# Designing an antibody against a Paenisporosarcina glyoxalase-family protein

The binder covers a surface made mostly of strands and edged by loops, where clustered glutamates and several lysines lie among aromatic side chains. The target is a glyoxalase/bleomycin resistance protein/dioxygenase superfamily protein from Paenisporosarcina sp. OV554.

Target sequence: MVAKKKLNNQSDFQLTNNIAIGVTNYENALKFYETILGMKNVQTMENETKFSISSTTFFIENNSANQVFFEFAVEDFKSAKKLLVENGCVITKEYKDTSVIIADPYGLRFHLFEVKKN

Starting antibody Fv: VH: QVQLQESGPGLVKPSETLSLTCTVSGGSISGQSWSWIRQPPGKGLEWIGYINQSGTTYYNPSLKSRVTISVDTAKNQFSLNLNSVTAADTAVYYCARGDTVEIGGVSDYYKMAVWGQGTPVTVSS VL: DIVMTQSPLSLPVTPGEPASMSCRSSQSLLYREYEYLVDWYLQKPGQSPQLLIYLADDRDSGVSDRFSGSGSGTNFTLKISRVEAEDVGVYYCMQSFQRPYTFGPGTKVDIK

A model of the two together, with the target as the first chain:
Amino acid sequence: MVAKKKLNNQSDFQLTNNIAIGVTNYENALKFYETILGMKNVQTMENETKFSISSTTFFIENNSANQVFFEFAVEDFKSAKKLLVENGCVITKEYKDTSVIIADPYGLRFHLFEVKKN
Amino acid sequence: QVQLQESGPGLVKPSETLSLTCTVSGGSISGQSWSWIRQPPGKGLEWIGYINQSGTTYYNPSLKSRVTISVDTAKNQFSLNLNSVTAADTAVYYCARGDTVEIGGVSDYYKMAVWGQGTPVTVSS
Amino acid sequence: DIVMTQSPLSLPVTPGEPASMSCRSSQSLLYREYEYLVDWYLQKPGQSPQLLIYLADDRDSGVSDRFSGSGSGTNFTLKISRVEAEDVGVYYCMQSFQRPYTFGPGTKVDIK
Repeated sequence: MVAKKKLNNQSDFQLTNNIAIGVTNYENALKFYETILGMKNVQTMENETKFSISSTTFFIENNSANQVFFEFAVEDFKSAKKLLVENGCVITKEYKDTSVIIADPYGLRFHLFEVKKN
Repeated sequence: QVQLQESGPGLVKPSETLSLTCTVSGGSISGQSWSWIRQPPGKGLEWIGYINQSGTTYYNPSLKSRVTISVDTAKNQFSLNLNSVTAADTAVYYCARGDTVEIGGVSDYYKMAVWGQGTPVTVSS
Repeated sequence: DIVMTQSPLSLPVTPGEPASMSCRSSQSLLYREYEYLVDWYLQKPGQSPQLLIYLADDRDSGVSDRFSGSGSGTNFTLKISRVEAEDVGVYYCMQSFQRPYTFGPGTKVDIK
């Protein structure tokens, strides 16, 4: 009998308060989020602006992705990545060995990254 | 392996321009970021600035408009010009290659894994 | 500017024994919960700096596994599991979270 692996994914997957939006026309997008949607500009950098609204943080990225990304932090990145791929997810971008962009089979895109431990 | 070598005059008079060149061998200068760092005698390290792979420059505000960093792709070199030098600019000057590490988002983080040997510069009358 | 401080400034060591040093930043160096943008360098006597640890805890290629980095927030530690004579020099931490990039004052490691 193959030992049933206990899934830790529900306790391991932590949705952050951060949403990333990759845009074209960066300066116009910033104006839209600030003046039309009323987000508070916390910090503007050359290719990234941090906005806040309510308890949610938005990062507007100057990278022409034209996509929205959620963020999931995990304690065991290797196991989480394997689980997601085995269940129909696709890796669409690899960063370091503890960080990837995932597209799930149902339309969600998110950055999966390993929490920093002390 | 990529090697970096600083060159330029070891003695510069006050109020003149310090001009240094870093020659890159064993690799291309294109597609990387390139940094200058200095170390006054018996003291710590000070970041001067860098030029990224798109040609955008970033300088330490403590040097204000006195500093210019540029790339010459034909010679596989990058350069530092520091105007209006004083005795406080006496230091060993290092060049370094910045290697991109993709960490998520749109960070332009670079690790400085390859350094030149350093060239001492004295500012004196 | 982000101020980097290091402790101790002078660290006498005995070969074969462990050593530890710390680096503190005046603000968090955490980029978007992903990585701490702090690097560690060793400058051996008469040499240029060499990268040991980047992103707080990643060893650069070719660096001995005797070196390890850790930390979070504003507090970072470099450890040497077993000191060797060639580890003598000044250890600098550097932040690349916010321009201008800044170094700590260094920890000078010497054999007792």

All structures and outcomes here are computed, and no affinity has been measured. Numbering is sequential along each chain. Each variant is built on and compared with the reference, the best design so far.

## 1. Heavy-chain Val106→Phe and light-chain Glu33→Gly

Heavy-chain Val106, in CDR-H3, lies against target Asn47, Glu48, Glu61 and Asn63, while light-chain Glu33, in CDR-L1, rests on target Phe113. Is a colleague right to expect weaker binding from Val106→Phe with Glu33→Gly?

No, predicted binding is stronger, and this variant becomes the reference. Phe106 meets target Glu48, Glu61 and His111, while Gly33 only grazes the surface. The binder shifts, and its hydrogen bond to target Glu46 passes from heavy-chain Tyr58 to Tyr50. The ring may fill the space better, but the changes cannot be credited separately.

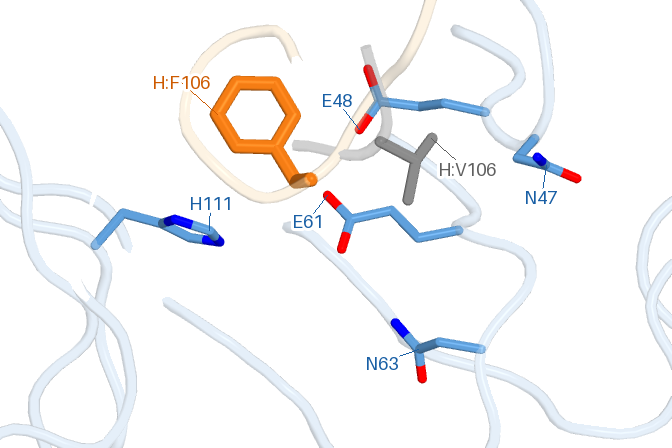
Heavy-chain Val106→Phe near target Glu48, Glu61 and His111, with the old side chain gray, the new one orange and target residues blue. Each close-up shows one of several predicted models, with close polar atoms joined by dashes; only those that persist from model to model count as bonds in the text.

## 2. Heavy-chain Glu102→Asp and Asp108→Glu

In CDR-H3, Glu102 forms a salt bridge with target Lys93 and a backbone hydrogen bond to Tyr95. Asp108 contacts target Glu46 and hydrogen-bonds to Asn47. What do Glu102→Asp and Asp108→Glu do to binding?

They enhance predicted binding, and both enter the reference. Asp102 keeps the old bonds and also leans on target Tyr95, while Glu108 keeps Asn47 but leaves the like-charged Glu46. Heavy-chain Phe106 gains target Phe69 and Lys93, and heavy-chain Gly105 bonds to target His111. With charges unchanged, the new lengths probably seat the loop better.

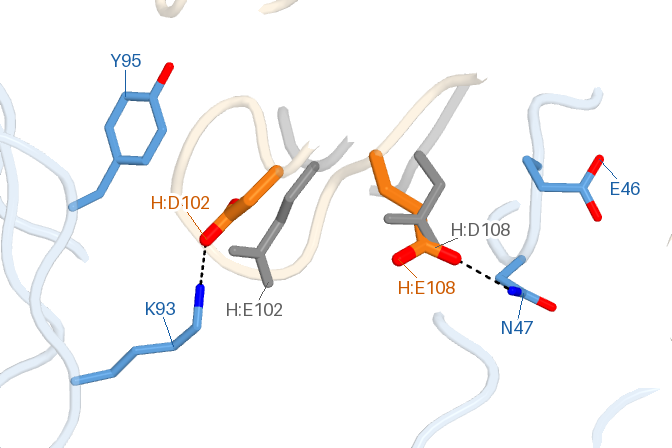
Heavy-chain Glu102→Asp and Asp108→Glu with target Glu46, Asn47, Lys93 and Tyr95.

## 3. Heavy-chain Gly98→Arg and Ser107→Ala

Gly98, at the base of CDR-H3, has no lasting target contact, and Ser107 hydrogen-bonds to target Glu48. Does combining Gly98→Arg with Ser107→Ala reduce binding?

Yes, predicted binding falls sharply. Arg98 forms a salt bridge with target Glu46, but Ala107 lacks the hydroxyl that bonded to Glu48. Heavy-chain Gly105 and Phe106 also lose target Lys93, suggesting a displaced loop.

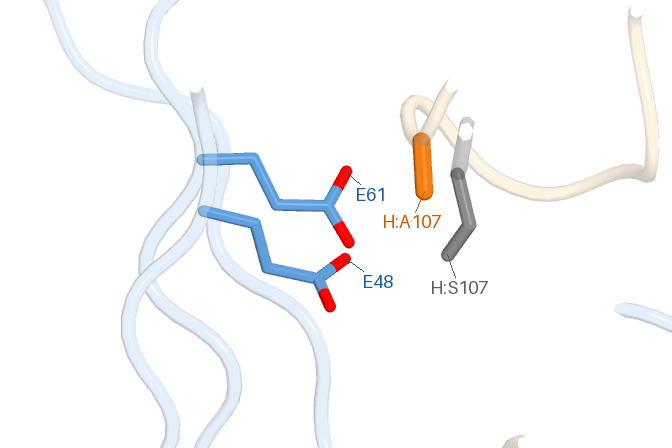
Heavy-chain Ser107→Ala beside target Glu48 and Glu61.

## 4. Heavy-chain Asp102→Glu and Gly105→Ala

Asp102 engages target Lys93 and Tyr95, and Gly105 makes backbone hydrogen bonds to target Lys93 and His111. Would Asp102→Glu with Gly105→Ala bind more poorly, as a colleague suspects?

Yes, the model predicts weaker binding. Glu102 keeps target Tyr95 but loses the salt bridge, while Ala105 touches target Ile101 and gives up His111. Even a methyl group may alter how this stretch of backbone lies.

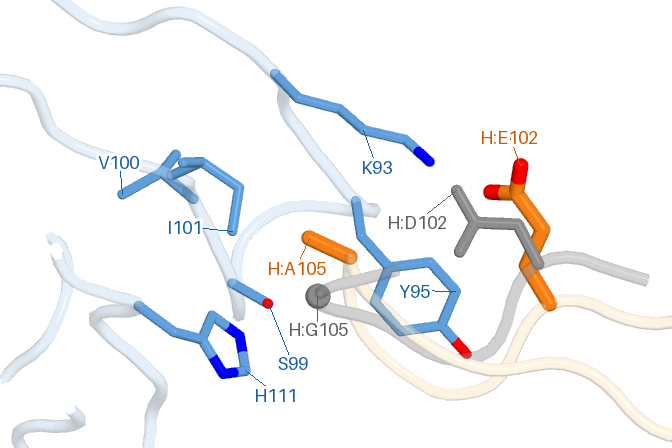
Heavy-chain Asp102→Glu and Gly105→Ala near target Lys93, Tyr95, Ile101 and His111.

## 5. Heavy-chain Gly98→Arg and Asp102→Glu

Gly98 makes no stable contact, whereas Asp102 holds target Lys93 and Tyr95. How do Gly98→Arg and Asp102→Glu together affect binding?

They greatly impair it in the prediction. Arg98 again pairs with target Glu46, and this time Glu102 retains the Lys93 salt bridge. Yet heavy-chain Gly105 loses its backbone bonds, and light-chain Tyr34 its bond to target Glu71. Charge pairing apparently cannot make up for a poorer fit.

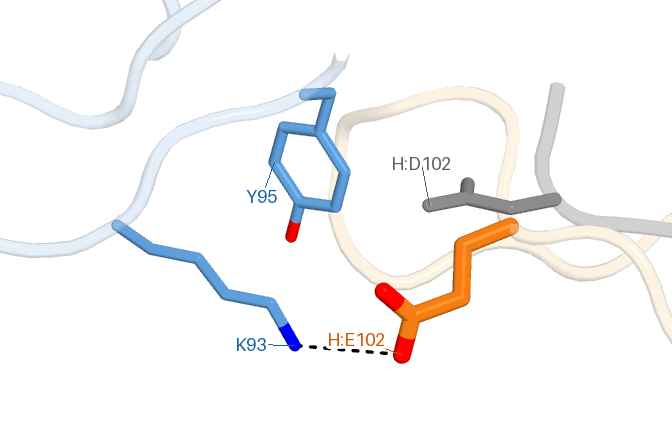
Heavy-chain Asp102→Glu beside target Lys93 and Tyr95.

## 6. Heavy-chain Gly98→Arg and light-chain Asp57→Glu

Neither heavy-chain Gly98 nor light-chain Asp57, in CDR-L2, consistently touches the target. Is binding reduced by Gly98→Arg with Asp57→Glu?

Yes, it is predicted to be much weaker. Arg98 and Glu57 form salt bridges with target Glu46 and Lys116, respectively, but heavy-chain Asp102 and Gly105 lose their bonds to target Lys93. Every Arg98 variant so far loses that Gly105 bond, so arginine plausibly distorts CDR-H3, although it is never tested alone.

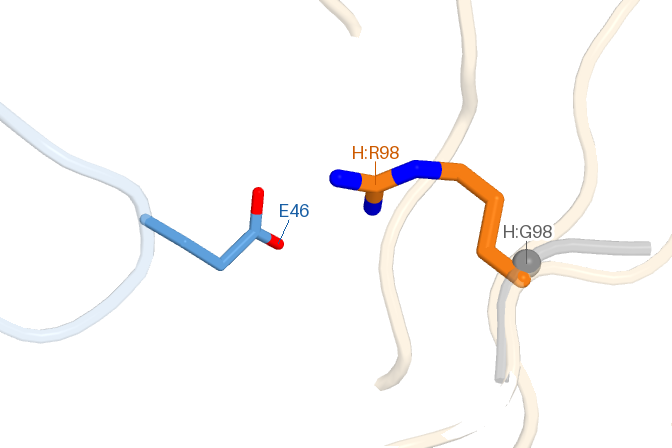
Heavy-chain Gly98→Arg beside target Glu46.

## 7. Heavy-chain Gly105→Ala and Ser107→Ala

The Gly105 backbone bonds to target Lys93 and His111, and Ser107 bonds to target Glu48. A colleague thinks Gly105→Ala with Ser107→Ala weakens binding; is that so?

Yes, computed binding is weaker. Ala105 bonds to target Tyr95 instead, Ala107 merely rests against Glu48, and heavy-chain Asp102 loses its salt bridge. Both Ala105 variants lack the bond from this position to target His111, hinting that glycine suits it better.

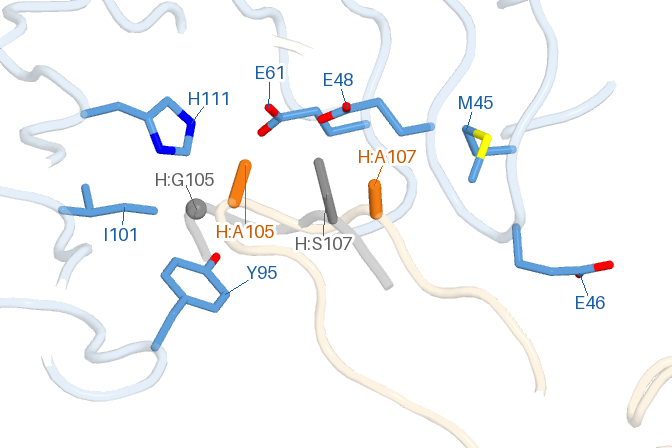
Heavy-chain Gly105→Ala and Ser107→Ala near target Glu48, Tyr95 and His111.

## 8. Heavy-chain Ile103→Trp and light-chain Gly33→Lys

Heavy-chain Ile103 brushes target Tyr95, and light-chain Gly33 skims target Phe113, Glu114 and Lys116. What happens to binding with Ile103→Trp and Gly33→Lys?

The prediction is far poorer, and the binder cannot be placed reliably. Added bulk may be responsible, but there are no dependable contacts to explain the result.

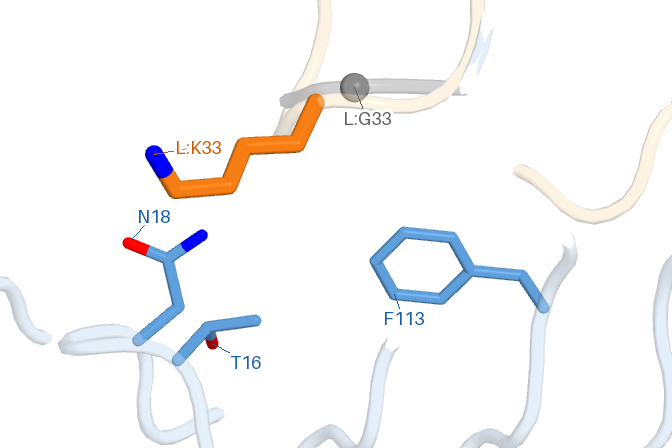
Light-chain Gly33→Lys near target Thr16, Asn18 and Phe113.

## 9. Heavy-chain Glu108→Gln and light-chain Gly33→Arg

Heavy-chain Glu108 hydrogen-bonds to target Asn47, and light-chain Gly33 sits lightly by target Phe113. Do Glu108→Gln and Gly33→Arg lower binding?

Yes, modelled binding drops steeply. Gln108 keeps the Asn47 bond and Arg33 lies against Phe113, so the contacts do not explain the loss. Both changes make the binder more positive, which might matter near the target's lysines.

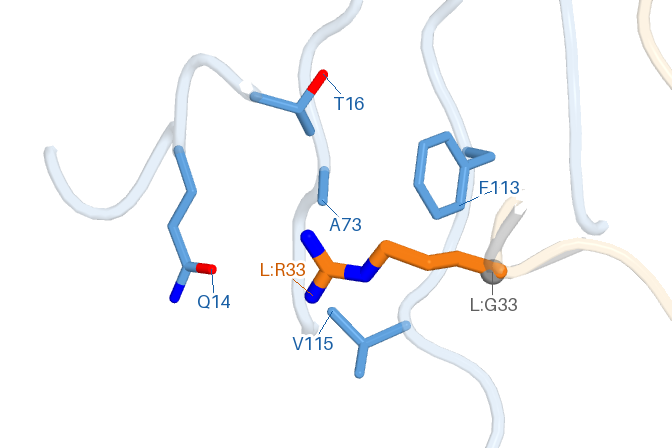
Light-chain Gly33→Arg near target Thr16, Phe113 and Val115.

## 10. Heavy-chain Ile103→Thr and light-chain Gly33→Leu

Heavy-chain Ile103 has only slight contact with target Tyr95, as does light-chain Gly33 around target Phe113. Should we share a colleague's view that Ile103→Thr with Gly33→Leu binds less well?

Yes, predicted binding is far weaker. Leu33 nestles against target Thr16, Phe113 and Val115, while Thr103 grazes Phe113. The binder moves, and heavy-chain Asp102 loses target Lys93 and Tyr95. Variants with lysine, arginine or leucine at light-chain 33 all fare badly, suggesting that a sizeable side chain is unwelcome, though each carries another change.

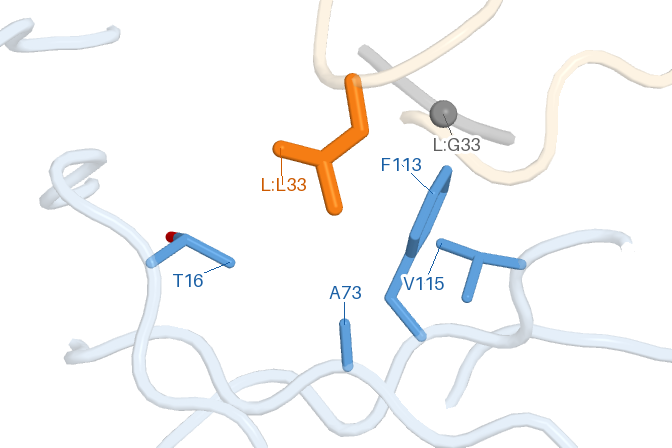
Light-chain Gly33→Leu with target Thr16, Phe113 and Val115.

## 11. Light-chain Tyr31→Leu and Leu55→Ile

Tyr31, in CDR-L1, lies against target Met45 and Glu48 and hydrogen-bonds to the latter. Leu55, in CDR-L2, brushes target Tyr95 and Lys96. What is the effect of Tyr31→Leu with Leu55→Ile?

Predicted binding is severely impaired, and no trustworthy arrangement emerges. Leucine has neither tyrosine's ring nor its hydroxyl, a likely cost, though Ile55 may contribute.

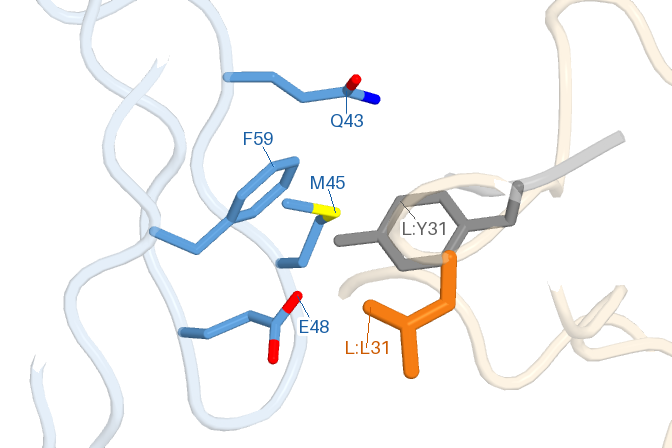
Light-chain Tyr31→Leu near target Gln43, Met45, Glu48 and Phe59.

## 12. Light-chain Leu30→Gln and Tyr31→Asn

Leu30 rests on target Lys116, and Tyr31 engages target Met45 and Glu48. Does pairing Leu30→Gln with Tyr31→Asn weaken binding?

Yes, the prediction is much worse, again with the binder's position uncertain. Asparagine can hydrogen-bond but is short and lacks a ring. Together with the leucine variant, this suggests that position 31 needs both reach and polarity, although neither variant isolates it.

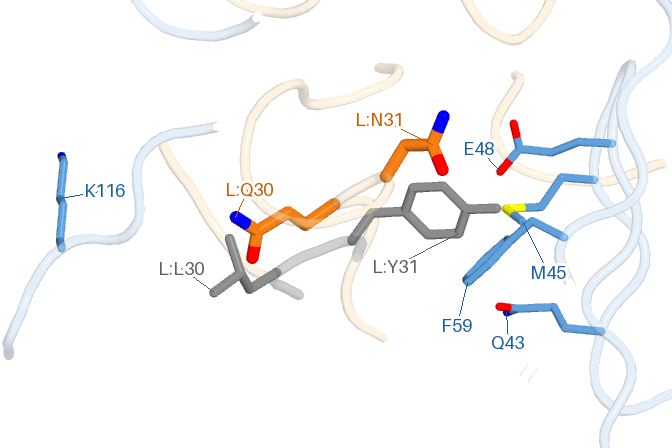
Light-chain Leu30→Gln and Tyr31→Asn near target Met45, Glu48 and Lys116.

## 13. Heavy-chain Ser107→Tyr and light-chain Tyr34→Trp

Heavy-chain Ser107 bonds to target Glu48. Light-chain Tyr34 lies against target Glu71, His111 and Phe113, hydrogen-bonding to Glu71 and His111. Is a colleague correct that Ser107→Tyr with Tyr34→Trp binds more poorly?

Yes, by a wide margin in the prediction. Tyr107 touches target Met45 instead of bonding to Glu48, and Trp34 keeps the packing but not the hydrogen bonds. Well-placed hydroxyls seem more valuable here than larger rings.

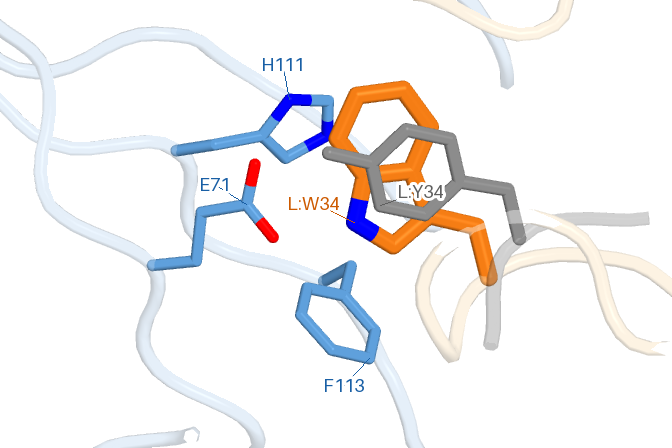
Light-chain Tyr34→Trp with target Glu71, His111 and Phe113.

## 14. Heavy-chain Gly104→Ile and light-chain Leu55→Lys

Heavy-chain Gly104 skims target Tyr95, Ser99 and His111, while light-chain Leu55 grazes target Tyr95 and Lys96. How does binding respond to Gly104→Ile with Leu55→Lys?

It is predicted to weaken greatly. Ile104 presses on target His111 and Phe113, but heavy-chain Asp102 loses target Lys93 and Tyr95. Lys55 also sits near the like-charged target Lys96. Crowding and repulsion may both contribute.

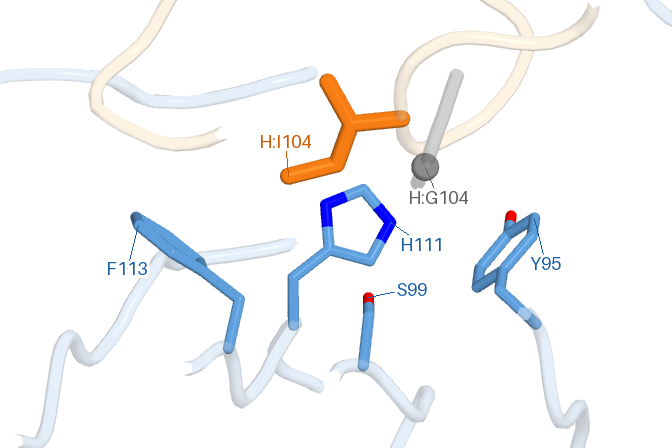
Heavy-chain Gly104→Ile near target Tyr95, Ser99, His111 and Phe113.

## What does this target want from a binder?

Variant 2 is the best overall, carrying heavy-chain Glu102→Asp, Val106→Phe and Asp108→Glu with light-chain Glu33→Gly. Its predicted binding far exceeds that of the start, though the modelled interface is only moderately certain.

Final sequence: VH: QVQLQESGPGLVKPSETLSLTCTVSGGSISGQSWSWIRQPPGKGLEWIGYINQSGTTYYNPSLKSRVTISVDTAKNQFSLNLNSVTAADTAVYYCARGDTVDIGGFSEYYKMAVWGQGTPVTVSS VL: DIVMTQSPLSLPVTPGEPASMSCRSSQSLLYRGYEYLVDWYLQKPGQSPQLLIYLADDRDSGVSDRFSGSGSGTNFTLKISRVEAEDVGVYYCMQSFQRPYTFGPGTKVDIK

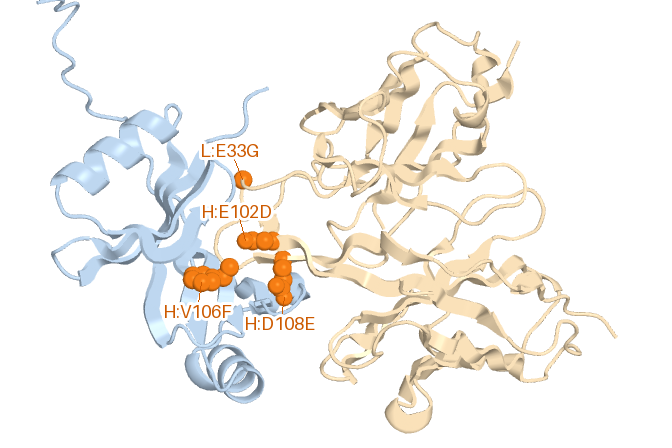
The final complex, with the target pale blue, the binder pale orange and side chains that differ from the start as orange spheres.

In the heavy chain, the predictions favor a short acid at 102 for target Lys93 and Tyr95, and an aromatic ring at 106 against target Phe69, Lys93 and Ile101. They also favor serine at 107 for target Glu48, glutamate at 108 for target Asn47, and glycines at 98, 104 and 105.

In the light chain, they favor glycine at 33 and tyrosines at 31 and 34, which both pack and hydrogen-bond. Light-chain Arg32 pairs with target Glu48, Glu61 and Glu71, and light-chain Glu35 and Asp58 meet the target's Lys96 and Lys116 region, though these binder positions are never varied.

The predictions discourage enlarging those glycines, removing the bonding hydroxyls, placing positive charge beside target Lys96, or gaining a salt bridge at the expense of CDR-H3's fit. Since every variant pairs changes, these preferences remain inferences.